# Designing a nanobody against a nucleotidyltransferase substrate binding protein

The target is a nucleotidyltransferase substrate binding protein from Pseudomonadota.

Target sequence: MSLNFDPMARCIHTLEESLSHLDRCDSSEILHEVFRNAVIKGFELTLEISGKALRKSLQEYTGNPGAVNKLVFKDLFRHAARHEIMTIEEVERWFAYRDSRNDTAHDYGEQFATEVMGMIRTFVKDARHLHRVLEERHGASPKA

Starting nanobody, numbered sequentially along the chain: EVQLVESGGGLVQAGGSLRLSCVASGIISSSAKLAWYRQPPGNERDWVATIWGKAIFYADSVKGRFTVSRDNAKNTLYLQMNSLEPEDTATYYCWDNARKIWGQGTLVTVSS

Computed backbone of the complex, before any changes:
């Protein structure tokens, strides 16, 4: 049985588009702030949907879907490493992404945006990689 | 009350290396979010790298050339800078995100 990860792919694409617009925008423009907010929201949404996608994948791997249903976000990623879905280094980055949500509301403008921009690009790559792995293991494969 | 003091800056030839240190006057948690920024002459302060727990993030312009590390026993954050270019000339600052404090900065000058 295949799982559908298209909603995750759409979140990642929307985030990539928001980043592209932000990169082309002059920092003095009002639109720069609009795209920055879109990037922050896209980060939060993609992080959430990545956790949901990983949970669905782990439920297919184990004989105890109820136990997987109870796992908190970080435990899902620890299990992902055990199932070779991602590396320990990737897990540590996902932990940092999860923890960053607690900090996103407090920093002033440019310094916060700069930190988000650096982390977000790595995040997009990690999310794309996770999506690819999940598709390879569970998606509707065109494989003969 | 906690202060950050950067050191290790100086004049270096292009292609050279420098190691910057940022010493905190108080305990740095192993889970802390610490960062390096730099301000080129006449320009705004730019993000260079962040260490957050065990995760490390780099600006594209320094990836592969710069390495962040920390020594929690010494309350010290390091920036190892290799393959330096004239464009890396800047005052380098460390940042403690939890305390919202900057160091005073250390000047790095890379000559061609």
């Amino acid at each position: 049985m295949s799982l559908n990860f298209d909603p995750m792919a759409r979140c990642i694409h929307t985030l990539e588009e928001s980043l592209s617009h932000l990169d082309r925008c002059d920092s003095s423009e009002i639109l720069h702030e609009v795209f920055r907010n879109a990037v922050i929201k896209g980060f939060e949404l993609t992080l959430e949907i990545s956790g949901k996608a990983l949970r669905k994948s782990l439920q297919e791997y184990t004989g105890n879907p109820g136990a997987v249903n109870k796992l908190v976000f970080k435990d899902l990623f620890r299990h992902a490493a055990r199932h070779e879905i991602m590396t320990i280094e990737e897990v540590e980055r996902w932990f940092a992404y999860r923890d960053s949500r607690n900090d996103t509301a407090h920093d002033y403008g440019e310094q916060f945006a700069t930190e988000v921009m650096g982390m977000i690009r790595t995040f997009v790559k990690d999310a794309r990689h996770l999506h690819r792995v999940l598709e390879e293991r569970h998606g509707a494969s065109p494989k003969a | 009350e906690v202060q950050l003091v950067e050191s290790g800056g100086g004049l270096v030839q292009a292609g050279g290396s420098l190691r910057l240190s940022c010493v905190a006057s108080g305990i740095i948690s192993s889970s802390a979010k610490l960062a390096w920024y730099r301000q080129p002459p006449g320009n705004e302060r730019d993000w260079v790298a962040t260490i957050w727990g065990k995760a490390i993030f780099y600006a594209d312009s320094v990836k592969g050339r710069f390495t962040v590390s920390r020594d929690n026993a010494k309350n010290t954050l390091y920036l190892q800078m290799n393959s330096l270019e004239p464009e890396d000339t800047a005052t380098y600052y460390c940042w403690d995100n939890a305390r919202k404090i900057w160091g005073q900065g250390t000047l790095v000058t890379v000559s061609s």

None of these binders has been made or tested; all structures and outcomes are computed predictions.

## Trial 1: F57R and N97R

With the starting design as the template, F57R in CDR2 and N97R in CDR3 cause the modelled interface to deteriorate. Binder F57 lies against target R93, A96, Y97, M119 and T122, while binder N97 only grazes target E115. The variant cannot be placed reliably. Arginine may suit the largely nonpolar patch around position 57 poorly, but either change could be responsible.

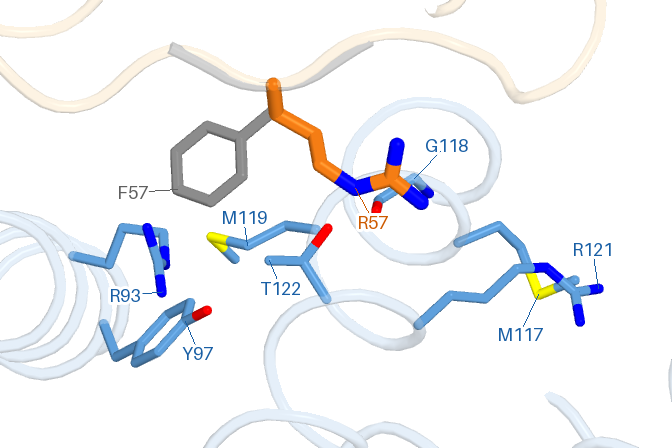
F57R overlaid on the template's pose, with the old side chain gray, the new one orange, and target residues including R93, Y97 and M119 blue. The close-ups each come from a single predicted structure, whose polar contacts are dashed; the text counts only contacts that most of the models share.

## Trial 2: F57Y

F57Y alone makes the nanobody less likely to bind, by the model. Tyrosine adds just a hydroxyl to the ring, yet no dependable pose emerges. The patch around target A96 and M119 may lack room or a partner for that polar group.

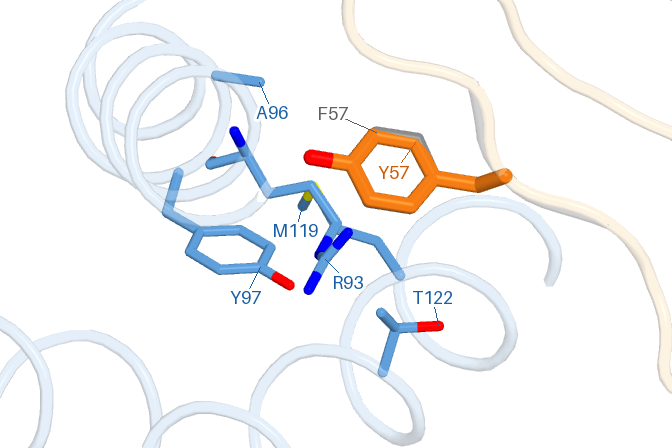
F57Y overlaid on the template's pose, beside target R93, A96, Y97, M119 and T122.

## Trial 3: W95H and N97K

When CDR3 takes W95H and N97K, the modelled interface deteriorates. In the template, binder W95 and N97 merely brush target Q111 and E115, respectively, and the variant's placement is uncertain. These marginal contacts do not explain the loss.

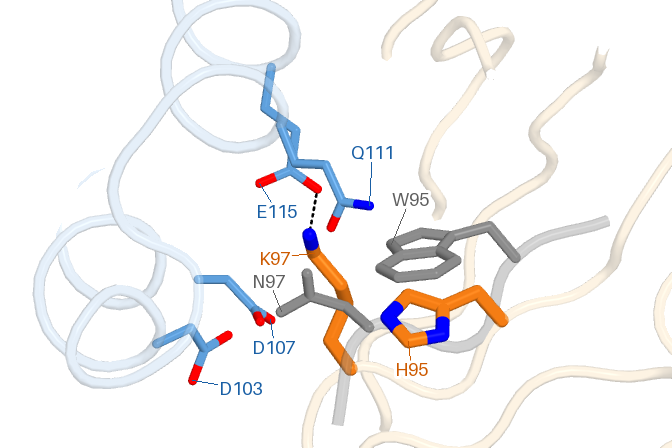
W95H and N97K near target D103, D107, Q111 and E115.

## Trial 4: F57I

F57I gives a design that the model finds less likely to bind, and its pose is unresolved. Isoleucine remains hydrophobic but is branched and smaller, which suggests that the flat phenyl ring better covers the surface around target Y97 and M119.

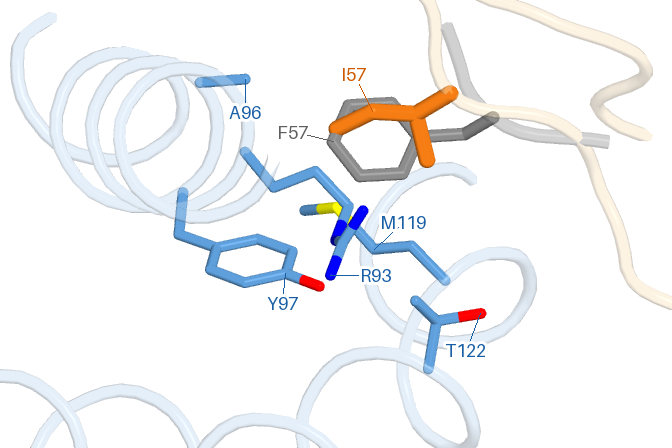
F57I among target R93, A96, Y97, M119 and T122.

## Trial 5: W52K

With W52K in CDR2, the modelled interface improves greatly. The tryptophan rests on target A96, D99, S100 and M119; the lysine lies along target F95, A96 and D99 and forms a salt bridge with D99, despite the like charge of target K74 nearby.

The pose also shifts. Binder framework residues Y37 and R45 reach target Q111, binder W47 meets target E115, and binder K63 is no longer close to the positive target K125. The gain could come from the salt bridge, or from the nanobody settling differently without the bulky ring. This design becomes the template.

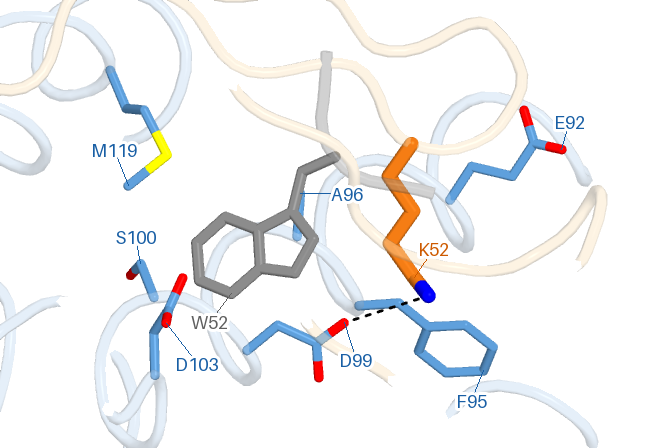
W52K with target F95, A96, D99, S100 and M119.

## Trial 6: K33N and N97K

Combining K33N in CDR1 with N97K makes binding far less likely, by the model. In the template, binder K33 forms salt bridges with target D103 and E115, while binder N97 skims target D99, D103 and T104. The variant has no reliable pose. Neutral asparagine cannot keep those bridges, a plausible cause, although N97K may contribute.

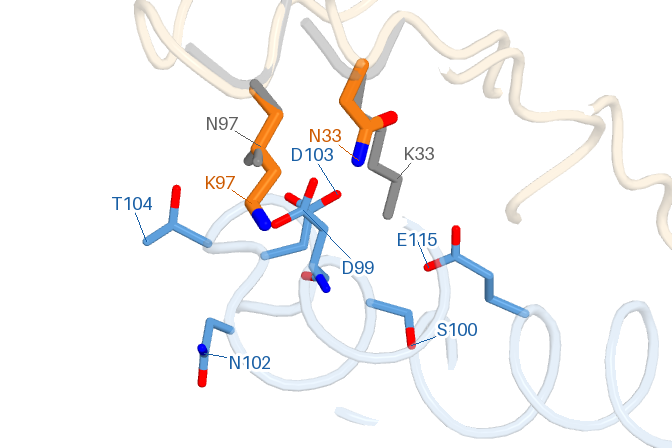
K33N and N97K overlaid on the template's pose, near target D99, D103, T104 and E115.

## Trial 7: G53K and A55Q

After G53K and A55Q in CDR2, the modelled interface deteriorates sharply. Binder G53 sits at the fringe of target E92, and binder A55 nestles against target E92 and R93. Longer side chains may crowd this spot, or the loop may need glycine's flexibility; without a trustworthy pose, the cause stays open.

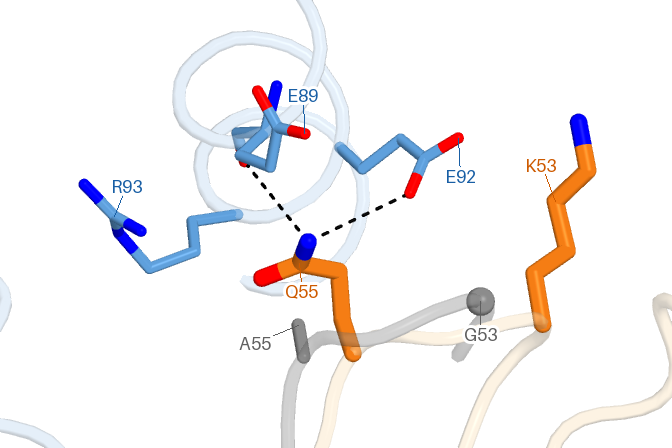
G53K and A55Q beside target E89, E92 and R93.

## Trial 8: K54R and A98S

K54R with A98S makes the design more likely to bind, by the model. Binder K54 has a backbone hydrogen bond with target E92. Arginine keeps it, lies against target E89 and E92, and adds a salt bridge to E89. Binder position 98 has no lasting target contact as either alanine or serine. The contacts point toward arginine, but the trial does not separate the changes, and both enter the template.

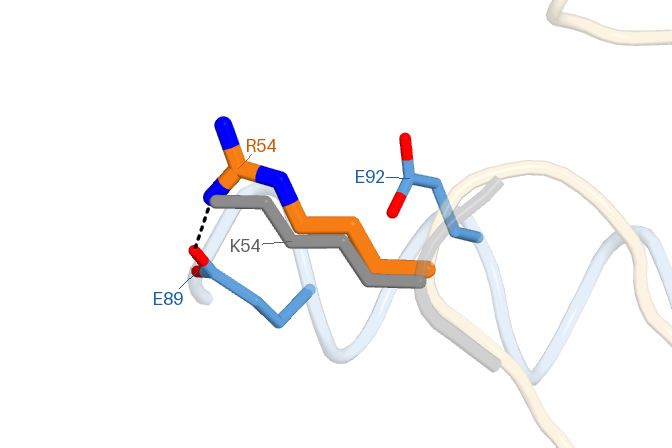
K54R beside target E89 and E92.

## Trial 9: R54K and N97I

Pairing the reversal R54K with N97I, the modelled interface deteriorates greatly. In the template, binder R54 bridges to target E89 and binder N97 rests on target D103. The model cannot place the variant with confidence, so this trial alone cannot assign the loss to either site.

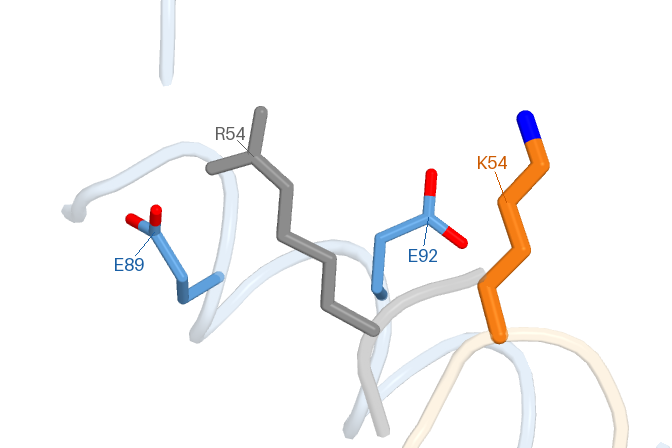
R54K beside target E89 and E92.

## Trial 10: W95V

W95V leaves the nanobody much less likely to bind, by the model. Binder W95 now hydrogen-bonds to target D103 and covers D103, T104 and A105, whereas valine holds no steady contact. Binder Y37, R45 and N97 also lose contacts with target A105, Q111 and D103, respectively, although binder F57 gains packing against target A96. Valine has neither the indole's reach nor its hydrogen-bond donor, which probably loosens this whole side of the interface.

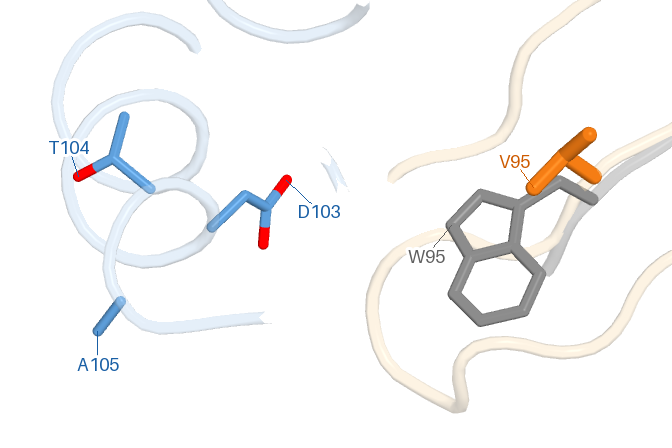
W95V with target D103, T104 and A105.

## Trial 11: N97I

With N97I alone, the modelled interface deteriorates severely. The asparagine lies against target D103, but the isoleucine variant finds no convincing pose. This change is therefore enough for a large loss without R54K. Isoleucine branches next to the backbone and may fit the loop badly.

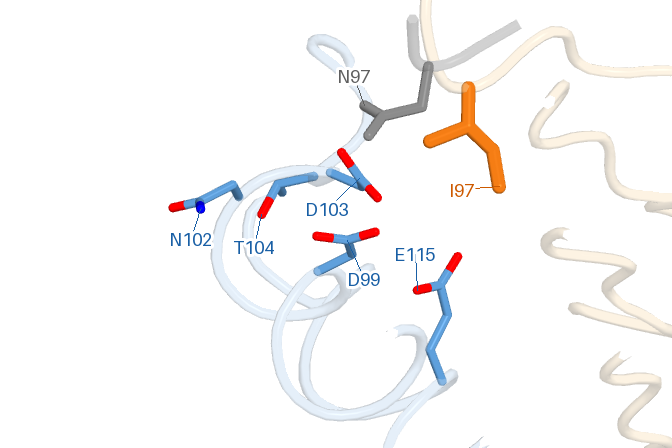
N97I near target D99, N102, D103, T104 and E115.

## Trial 12: R54S and N97L

R54S and N97L together improve the modelled interface. Binder S54 gives up the salt bridge to target E89, but keeps the backbone hydrogen bond with target E92 and adds another hydrogen bond to it. Binder L97 extends the packing from target D103 to D99. Elsewhere, binder Y37 and W47 gain hydrogen bonds to target H106 and E115, respectively, and binder F57 gains packing against target A96.

Both changes join the template, and neither can take sole credit. Leucine branches farther from the backbone than isoleucine, so shape may matter more than hydrophobicity at binder position 97.

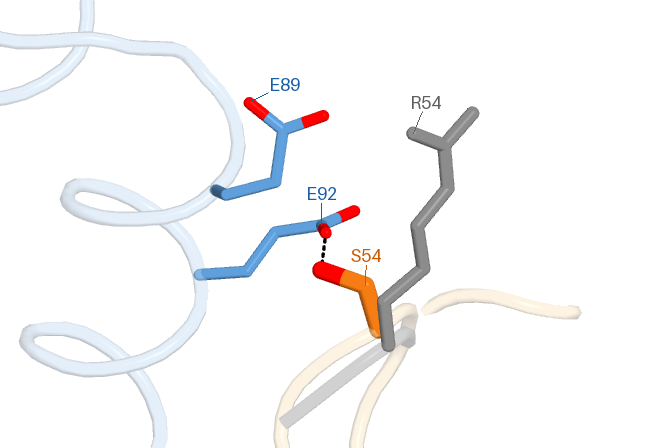
R54S beside target E89 and E92.

## Trial 13: T50Y

T50Y in CDR2 makes binding far less likely, by the model. Binder T50 hydrogen-bonds to target E115, and the variant cannot be positioned reliably. Tyrosine also carries a hydroxyl, but on a much larger side chain that probably overfills the space.

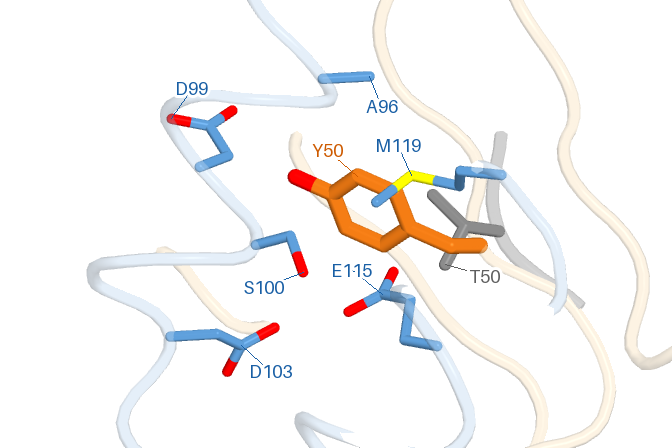
T50Y overlaid on the template's pose, near target S100, D103, E115 and M119.

## Trial 14: K33L and S54K

Under K33L and S54K, the modelled interface deteriorates markedly. Binder L33 touches target E115 but loses the salt bridges to D103 and E115. Binder K54 touches target E92 without the serine's hydrogen bonds.

The pose shifts: binder K52 now bridges to target D103 and E115, while binder Y37 and R45 lose their contacts with target A105, H106 and Q111. The acidic pair seems to draw in a replacement positive charge at the framework's expense, though the two changes are not separated.

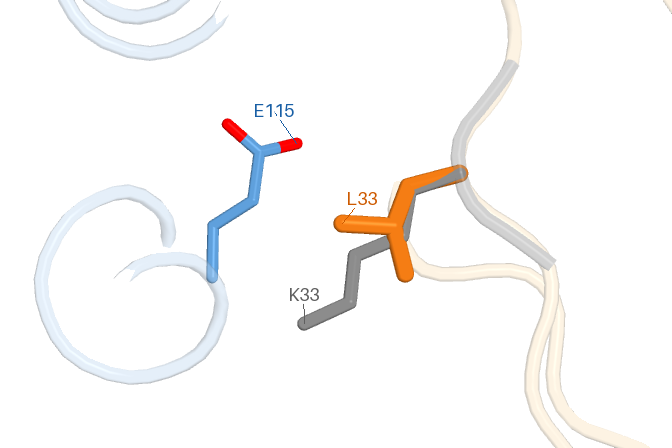
K33L beside target E115, with the old binder overlaid on the new pose.

## Trial 15: A55V and F57D

A55V with F57D yields a design much less likely to bind, by the model, and no clear pose. Aspartate puts a short, charged group where the ring meets target A96, Y97 and M119, consistent with the earlier losses at binder position 57. Valine may also crowd target E92 and R93.

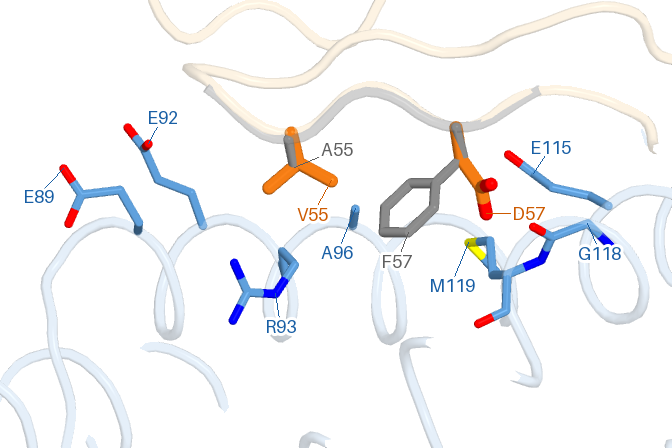
A55V and F57D overlaid on the template's pose, near target E92, R93, A96 and M119.

## Trial 16: K52L

With K52L, the modelled interface improves. Leucine keeps the packing against target F95 and A96 and adds E92, while shedding both the salt bridge to target D99 and the like-charge approach to target K74. That bridge is thus dispensable. Across tryptophan, lysine and leucine, the site appears to favor nonpolar packing without a bulky ring. The change is kept.

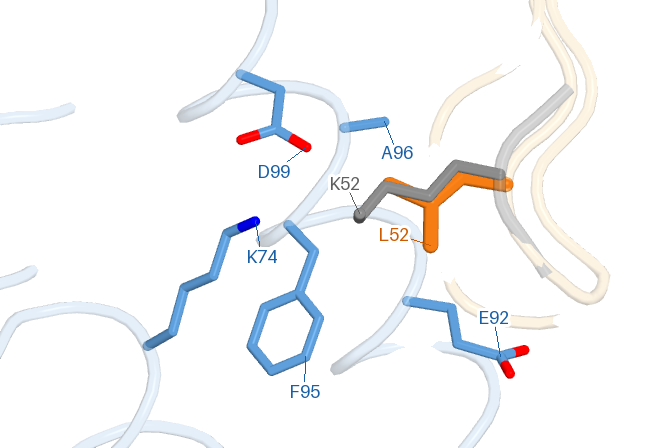
K52L with target K74, E92, F95, A96 and D99.

## The final design

The best design carries W52L, K54S, N97L and A98S relative to the start and is far more likely to bind, by the model, with a confidently predicted interface.

Final sequence: EVQLVESGGGLVQAGGSLRLSCVASGIISSSAKLAWYRQPPGNERDWVATILGSAIFYADSVKGRFTVSRDNAKNTLYLQMNSLEPEDTATYYCWDLSRKIWGQGTLVTVSS

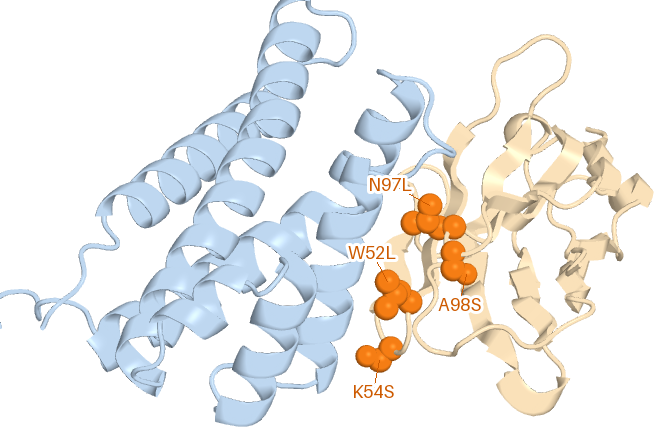
The whole final complex, with the target pale blue, the binder pale orange, and side chains that differ from the start as orange spheres.

## What this target wants from a binder

The predictions favor charged and polar partners for target D103 and E115: lysine at binder position 33 bridging both, a small hydroxyl-bearing threonine at 50, and tryptophan at 95 for a hydrogen bond and broad packing. Binder framework residues Y37, R45 and W47 extend the hydrogen bonding to target H106, Q111 and E115.

Along the helical surface around target A96, they favor phenylalanine at binder position 57 and leucine at 52. Near target E92, the preferred loop keeps binder G53 and A55 small and has a hydrogen-bonding serine at 54, a choice assessed only together with leucine at 97.

The clearest changes to avoid, by the model, are tyrosine or isoleucine at binder position 57, a bulky ring at 50 or 52, valine at 95 and isoleucine at 97. Removing the charge at 33, enlarging 53 and 55, or placing a charge at 57 or 97 also looks unfavorable, though that evidence comes only from paired changes.